The target is the transposon-transfer assisting protein from Eubacteriales, or possibly one domain of it: MIEFSPDEKMMILLYSPGTRSGLIAELKMMQSQLMISEKRLLRLSESVLQKLNKMNDAEFEDMDFFE

The starting binder is a nanobody, numbered sequentially along its chain: QVQLQESGGGLVQAGGSLTLSCAVSGLTSNIVAIGWFRQAPGKEREFVAAINLRFGNTYYTDSVKGRFTISRDNAKNTVFLQMNSLKPEDTAVYYCAALEPYYDDSGNITLSFGYWGQGTQVTVSS

Predicted structure:
Amino acid sequence: MIEFSPDEKMMILLYSPGTRSGLIAELKMMQSQLMISEKRLLRLSESVLQKLNKMNDAEFEDMDFFE
Amino acid sequence: QVQLQESGGGLVQAGGSLTLSCAVSGLTSNIVAIGWFRQAPGKEREFVAAINLRFGNTYYTDSVKGRFTISRDNAKNTVFLQMNSLKPEDTAVYYCAALEPYYDDSGNITLSFGYWGQGTQVTVSS
């Protein structure tokens, strides 16, 4: 079972337009604009992206991100 | 700077409906979401619902799915929580809160709900 940490769930809230592919695109766009000093945001988004890659769209849409 | 004011709480019988409002003032581009939380006596505060201000995407805790609806009136800077089919276990103080990124001294970012309203009491009687 793929689970997101509380911080990862907040990132999903911040960046997700409601689909897995859309969230991936928004996170990659955000990463391309990060300053070198923004290491936690980079690491957190990489963790989210890795988990998104391990699931399909239906699994993403069925997840309860806040329980 | 960001200020949140809840209204619309009250006493309602089980099965009834209530609409909560969260008036938001001082909203900045740094605020990315508005959420509703609730705290019942003797329990920890829990997430209820949230709306992303950029995309309008919504999120709900399982116990309220299908019964509660979060929405936003952009023209009035107001976020609503429509509560239907209310149950005694929904009795709580309801808070609205704003999600703002926080930067630490090392340039890392922390995401947290940093602004909170005063709360509005919802009481559901049998």
């Amino acid at each position: 079972m793929i689970e997101f940490s509380p911080d990862e769930k907040m990132m999903i809230l911040l960046y997700s337009p409601g689909t897995r592919s859309g969230l991936i695109a928004e996170l990659k766009m955000m990463q391309s604009q990060l300053m070198i000093s923004e290491k936690r945001l980079l690491r957190l988004s990489e963790s989210v992206l890795q988990k998104l890659n391990k699931m399909n769209d239906a699994e993403f849409e069925d997840m309860d991100f806040f329980e | 700077q960001v200020q949140l004011q809840e209204s619309g709480g009250g006493l309602v019988q089980a099965g009834g409906s209530l609409t909560l409002s969260c008036a938001v003032s001082g909203l900045t581009s740094n605020i990315v979401a508005i959420g509703w939380f609730r705290q019942a006596p003797g329990k920890e505060r829990e997430f209820v619902a949230a709306i992303n201000l950029r995309f309008g995407n919504t999120y709900y805790t399982d116990s309220v799915k299908g019964r509660f609806t979060i929405s936003r009136d952009n023209a009035k800077n107001t976020v609503f929580l429509q509560m239907n089919s209310l149950k005694p276990e929904d009795t709580a103080v309801y808070y609205c809160a704003a999600l703002e990124p926080y930067y630490d001294d090392s340039g890392n970012i922390t995401l947290s709900f940093g602004y909170w309203g005063q709360g509005t009491q919802v009481t559901v009687s049998s």

All structures and binding effects here are computer predictions, not measurements.

The binder's Phe113, in CDR3, rests against the target's Met10 and Leu13. Is F113M predicted to weaken or strengthen association with the target? It does neither. Met113 keeps no steady contact, and the binder loses some hold on the target's Leu13 and Tyr15 while its Ser106 gains a hydrogen bond to the target's Arg40. These shifts may cancel out. The starting design remains the baseline, the best design so far and the one on which each mutant is built.

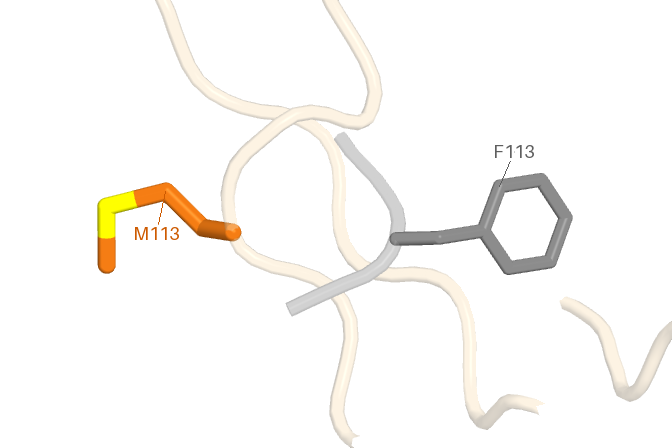
F113M, with the old binder overlaid on the new pose and no target residue near enough to draw; close-ups show old side chains in gray, new ones in orange and target residues in blue. These views use one predicted model apiece and draw its polar contacts as dashes; the text counts only contacts that most of the models share.

In CDR1, Ala33 touches the target's Leu13, and in CDR3, Asn108 lies against the target's Arg40. What is the net effect on predicted binding of A33M with N108Y? A large gain, and this mutant becomes the baseline. Met33 reaches the target's Phe66, which the binder's Phe113 now meets too, and Tyr108 lies against Arg40. The binder's Asp62 also no longer sits near the target's like-charged Asp64 and Glu67. More hydrophobic burial and an aromatic ring beside an arginine could both help, though neither swap can be credited alone.

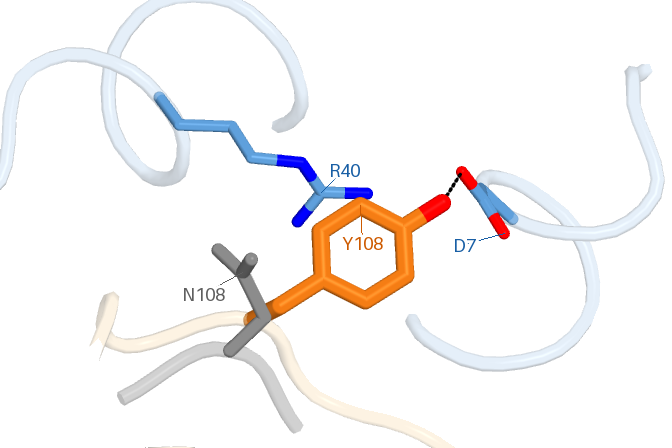
N108Y with the target's Asp7 and Arg40, the old binder overlaid on the new pose.

Val32, in CDR1, contacts the target's Leu14, while Phe55, in CDR2, covers the target's Ser16, Pro17 and Glu26. Which direction does computed binding move with V32W and F55W? Downward. Both tryptophans keep the old partners, so the contacts do not explain the loss. One or both may be too bulky, adding size without reaching anything new.

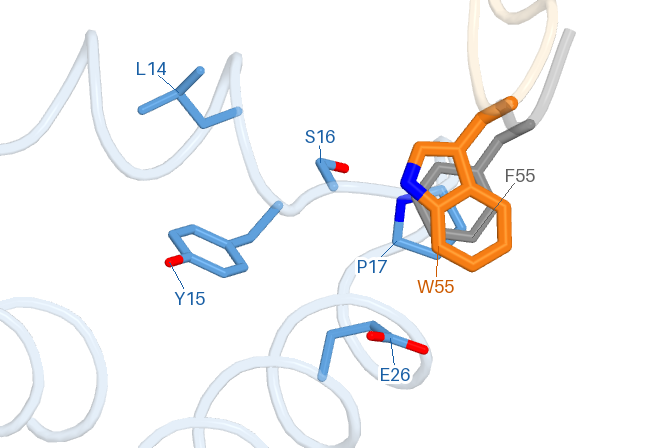
F55W with the target's Leu14, Tyr15, Ser16, Pro17 and Glu26.

Thr110, in CDR3, only grazes the target's Met10. What happens to predicted binding with T110S? Nothing really; it is roughly unchanged. Ser110 has no lasting contact with the target, which suggests that threonine's extra methyl group contributes little. The baseline keeps Thr110.

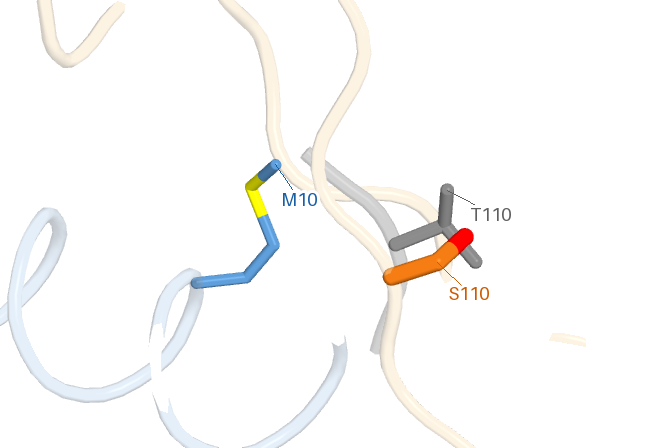
T110S with the target's Met10.

The ring of Phe55 lies across the target's Ser16, Pro17 and Glu26. Should we expect F55E to leave binding intact, or change it? Change it, much for the worse. The mutant cannot be placed on the target with confidence, so its contacts are unknown. A plausible reason is that glutamate removes a flat nonpolar face from Pro17 and brings a negative charge toward Glu26.

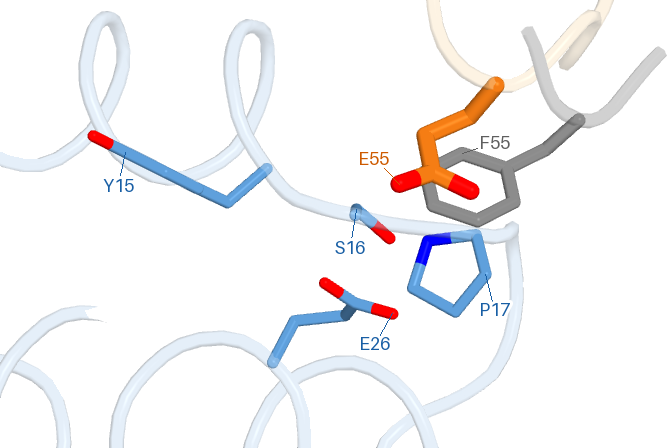
F55E with the target's Tyr15, Ser16, Pro17 and Glu26.

Val32 sits against the target's Leu14, and Tyr108 against the target's Arg40. What are V32M and Y108S likely to do to modelled binding? Likely diminish it. Met32 still meets Leu14, but Ser108 only brushes Arg40. Losing the ring's broad contact with arginine is a reasonable explanation, although the flexible methionine could share the blame.

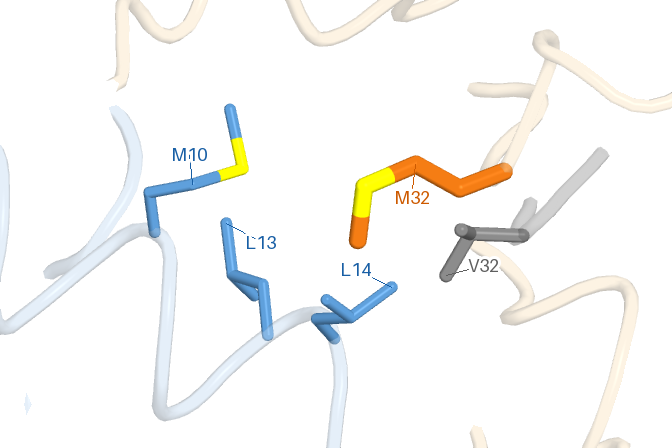
V32M with the target's Met10, Leu13 and Leu14.

Tyr59, in CDR2, nestles among the target's Leu13, Phe65 and Phe66. Does Y59D weaken or strengthen the predicted association? It weakens it greatly, and no reliable bound arrangement emerges. Those target residues form a hydrophobic patch, and a short, charged aspartate would probably leave it uncovered while being costly to bury.

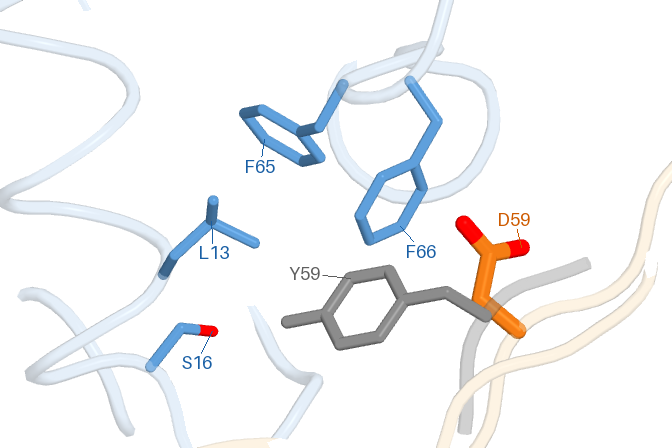
Y59D with the target's Leu13, Ser16, Phe65 and Phe66.

Pro101, in CDR3, makes no steady contact with the target. What is the net effect on computed binding when the baseline takes P101A? A net gain, and the swap is carried forward. Ala101 just reaches the target's Leu14, which seems too little to explain the improvement. Proline restricts the backbone, so removing it may let the loop settle more comfortably.

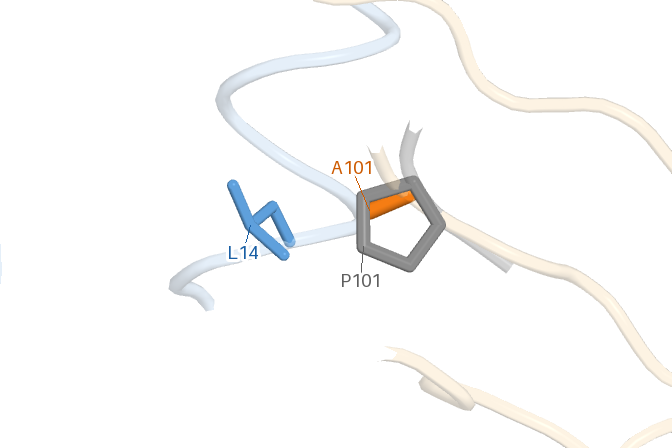
P101A with the target's Leu14.

Also in CDR3, Tyr103 contacts the target's Leu14 and Leu41 and hydrogen-bonds to its Tyr15, while Gly107 lightly touches the target's Arg40 and Leu41. Which way does predicted binding move with Y103S and G107D? Upward, and both swaps enter the baseline. Ser103 gives up the tyrosine's contacts, and the binder's Tyr108 loses a hydrogen bond to Arg40. Asp107, however, lies against the target's Glu38 and Arg40 and hydrogen-bonds to the backbone of Lys39, Arg40 and Leu41. A carboxylate suits the exposed backbone NH groups near the start of a helix, which may outweigh the losses, though the two swaps are not separated here.

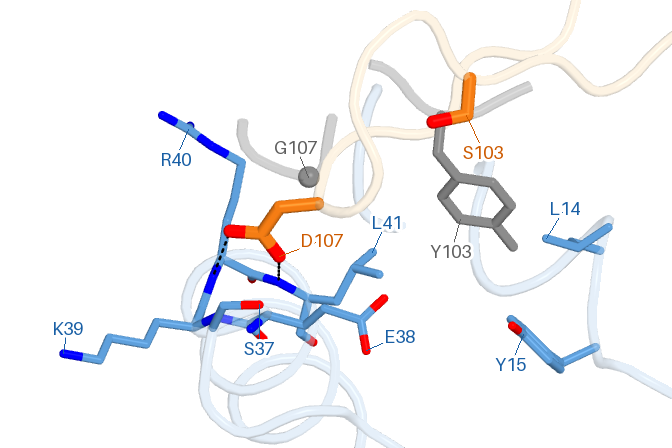
G107D and Y103S with the target's Leu14, Tyr15 and Ser37 through Leu41.

Asp107 now grips the target's backbone from Lys39 to Leu41, and Tyr108 leans on the target's Arg40. What happens to modelled binding if we go with D107G and Y108D? It gets weaker. Asp108 forms a salt bridge with Arg40, but Gly107 retains only a faint contact with Leu41. The new charge pair apparently cannot replace the backbone hydrogen bonds and the aromatic contact together.

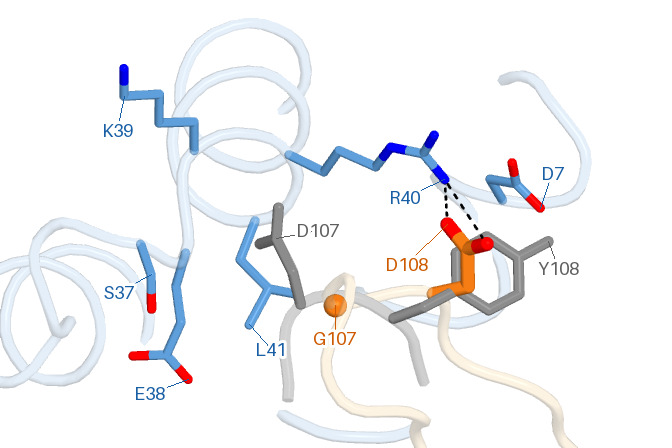
D107G and Y108D with the target's Asp7 and Ser37 through Leu41.

Asn57, in CDR2, touches the target's Pro17 and Gly18. Should we expect N57F to leave binding intact, or alter it? Alter it, for the worse. Phe57 meets the same residues, so the contacts offer no clear cause. This target loop may suit a small polar neighbor better than a large ring with nowhere to bury itself.

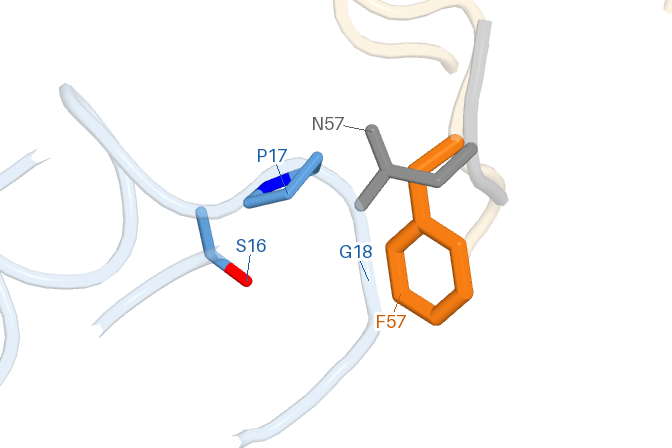
N57F with the target's Ser16, Pro17 and Gly18.

Leu111, in CDR3, presses against the target's Met10. What is L111F likely to do to predicted binding? Likely diminish it, and sharply. Phe111 keeps Met10 and adds the target's Leu14, and the binder's Asn52 gains a hydrogen bond to the backbone of the target's Leu13. These added contacts do not account for a loss. Perhaps the rigid ring fits this helix surface less well than leucine's particular shape does.

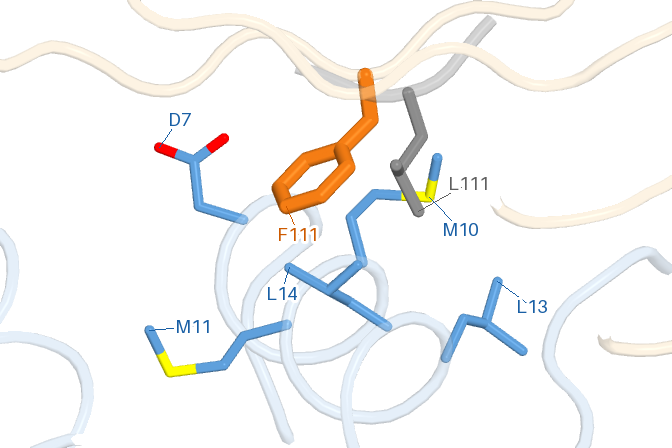
L111F with the target's Asp7, Met10, Met11, Leu13 and Leu14.

Tyr59 covers the target's Leu13, Phe65 and Phe66, and Ile109, in CDR3, fits against the target's Leu14 and Leu41. Do Y59W and I109T weaken or strengthen the computed association? They weaken it greatly. Trp59 keeps the tyrosine's partners, but Thr109 has no steady contact, the binder shifts on the target, and its Asp107 loses part of its hold around the target's Glu38 and Arg40. A smaller, polar residue at 109 may loosen CDR3, and the larger ring at 59 may also displace the binder.

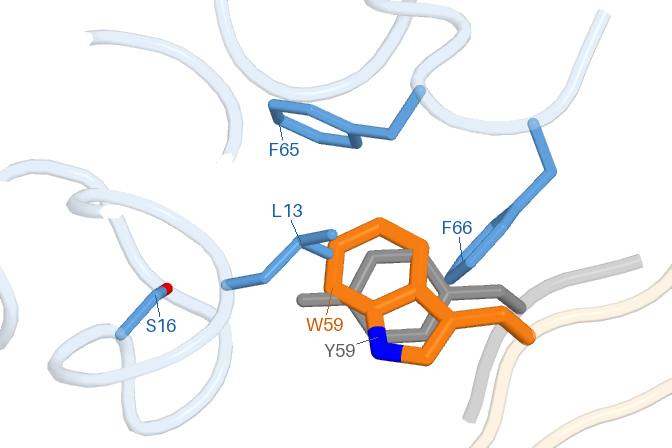
Y59W with the target's Leu13, Ser16, Phe65 and Phe66.

Leu111 has the target's Met10 as its partner. What is the net effect on predicted binding of L111I? A large net loss. Ile111 still touches Met10, so the contacts leave this unexplained. Isoleucine is the same size as leucine but branches closer to the backbone. Together with the phenylalanine mutant, this suggests that the position needs a specific shape as well as hydrophobicity.

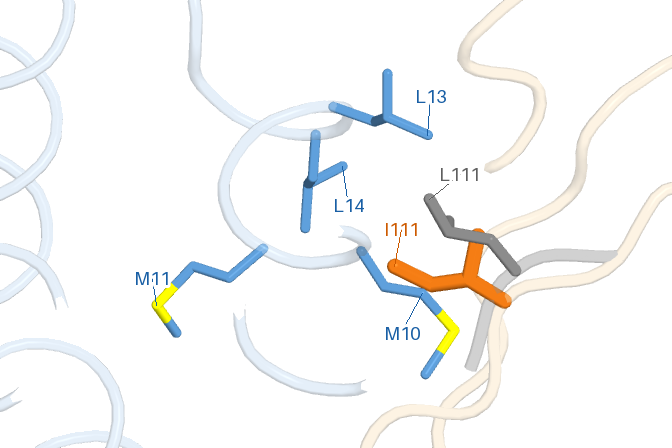
L111I with the target's Met10, Met11, Leu13 and Leu14.

Val32 rests on the target's Leu14. Which direction does modelled binding move with V32P? Steeply downward. Pro32 still contacts Leu14, and the binder's Asn52 and Asn57 gain hydrogen bonds to the target's backbone, while its Asp107 loses the one to the target's Leu41. Proline lacks a backbone NH and may distort CDR1. The mutants carrying tryptophan or methionine here also lose ground, though each has a second swap.

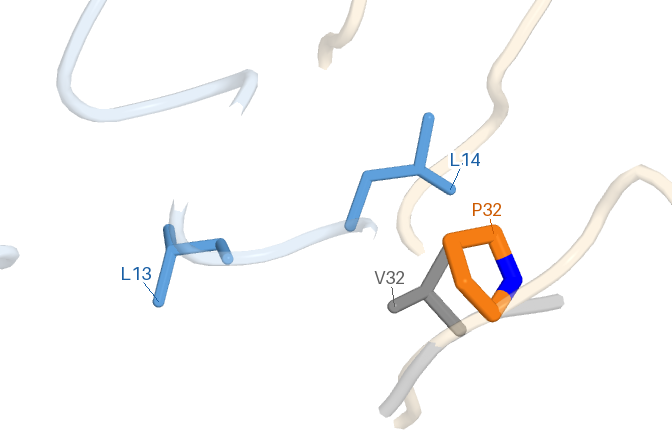
V32P with the target's Leu13 and Leu14.

Tyr59 lies among the target's Leu13, Phe65 and Phe66, and Phe113 also touches Phe66. What happens to predicted binding with Y59F and F113W? It gets weaker. Both new rings keep the old partners, so the contacts show no cause. The tyrosine's hydroxyl may matter, or tryptophan may crowd the space beside Phe66; this mutant cannot tell us which.

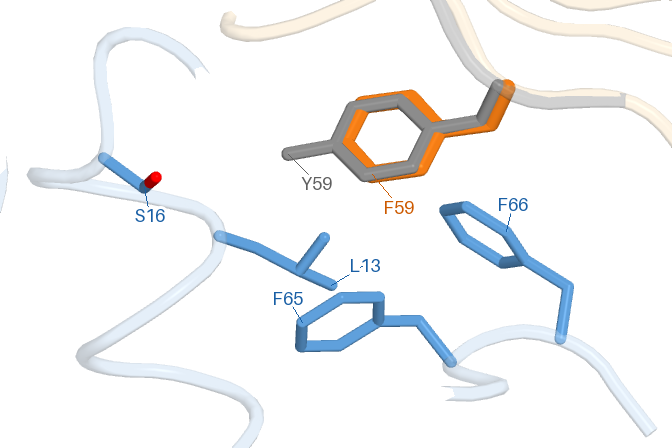
Y59F with the target's Leu13, Ser16, Phe65 and Phe66.

Thr110 skims the target's Met10, and Leu111 sits firmly against it. Should we expect T110Y with L111I to preserve binding, or change it? Change it, much for the worse. Tyr110 finds no steady partner, Ile111 stays on Met10, and the binder's Asp107 loses its hydrogen bond to the target's Leu41. L111I alone causes a large predicted loss, so it could explain the result, and the tyrosine offers no evident rescue.

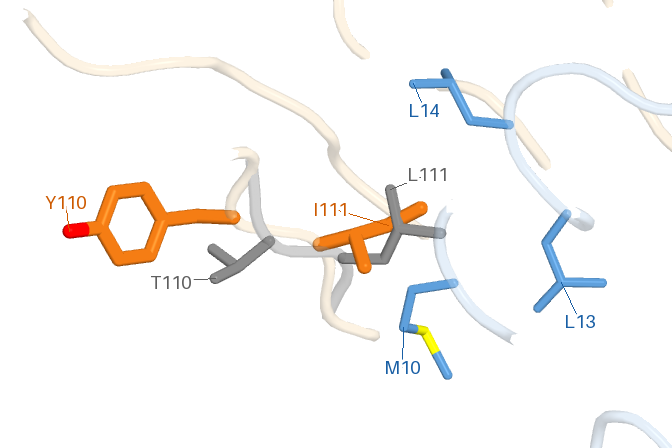
L111I and T110Y with the target's Met10, Leu13 and Leu14.

Tyr59 contacts the target's Leu13, Phe65 and Phe66, and Tyr108 contacts the target's Arg40. What are Y59W and Y108T likely to do to computed binding? Likely diminish it a great deal. Trp59 no longer meets Phe65, Thr108 scarcely reaches Arg40, and the binder's Asp107 loses its hydrogen bond to the target's Leu41. Both mutants with Trp59 fare badly, and every mutant that gives up Tyr108 falls behind, so either swap could be responsible.

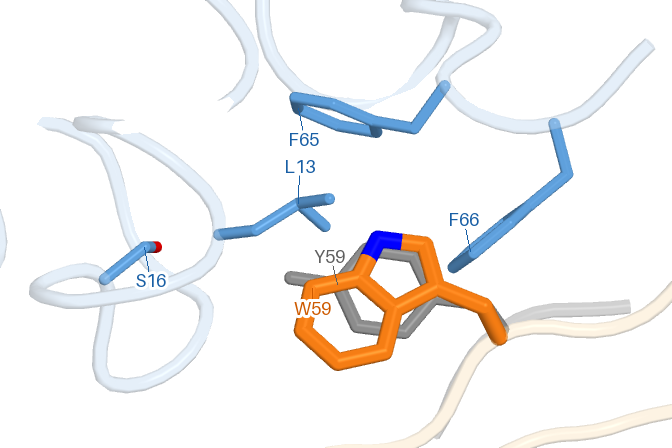
Y59W with the target's Leu13, Ser16, Phe65 and Phe66.

Ser106, in CDR3, makes only glancing contact with the target's Glu38 and Leu41. Does S106R weaken or strengthen the predicted association? It does neither, and the baseline keeps serine. Arg106 reaches the target's Met35 and forms a salt bridge with Glu38. At the rim of an interface, such a bridge may only repay the cost of shedding water and immobilizing a long side chain.

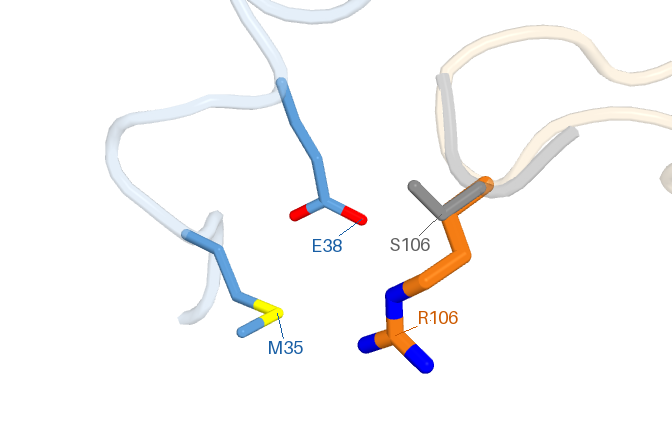
S106R with the target's Met35 and Glu38.

The best design overall carries A33M, P101A, Y103S, G107D and N108Y. It has a confidently modelled interface and is predicted to bind far better than the starting nanobody: QVQLQESGGGLVQAGGSLTLSCAVSGLTSNIVMIGWFRQAPGKEREFVAAINLRFGNTYYTDSVKGRFTISRDNAKNTVFLQMNSLKPEDTAVYYCAALEAYSDDSDYITLSFGYWGQGTQVTVSS

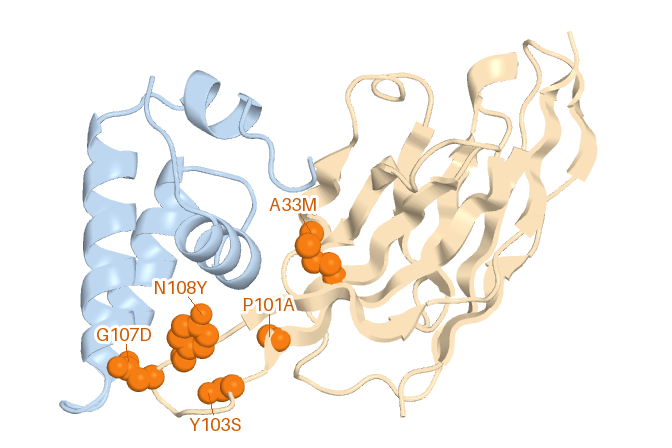
The whole final complex, with the target in pale blue, the binder in pale orange and side chains that differ from the start as orange spheres.

Against this target, the predictions favor well-fitted hydrophobic contacts flanked by polar anchors. The binder's Tyr59 covers the target's Leu13, Phe65 and Phe66, with Met33, Phe47 and Phe113 also gathered around Phe66. Along the target's helices, the favored binder side chains are aliphatic: Leu111 on Met10, Val32 on Leu14, and Ile109 between Leu14 and Leu41. The target's loop around Pro17 suits a phenylalanine at binder position 55 and a small polar residue at 57.

For anchors, the predictions favor the binder's Asp107 against the target's backbone from Lys39 to Leu41, with Tyr108 on Arg40 and alanine in place of proline at 101. The binder's Arg54 also pairs with the target's Glu26, and its Thr61 hydrogen-bonds to the target's Glu67, though neither is tested by a swap.

The predictions argue against acidic residues at binder positions 55 and 59, proline at 32, phenylalanine at 57, and either isoleucine or phenylalanine at 111. Less certainly, because the swaps come in pairs, they disfavor tryptophan in the existing hydrophobic sites and smaller polar residues at 108 and 109. An extra contact or salt bridge is not enough by itself to improve predicted binding.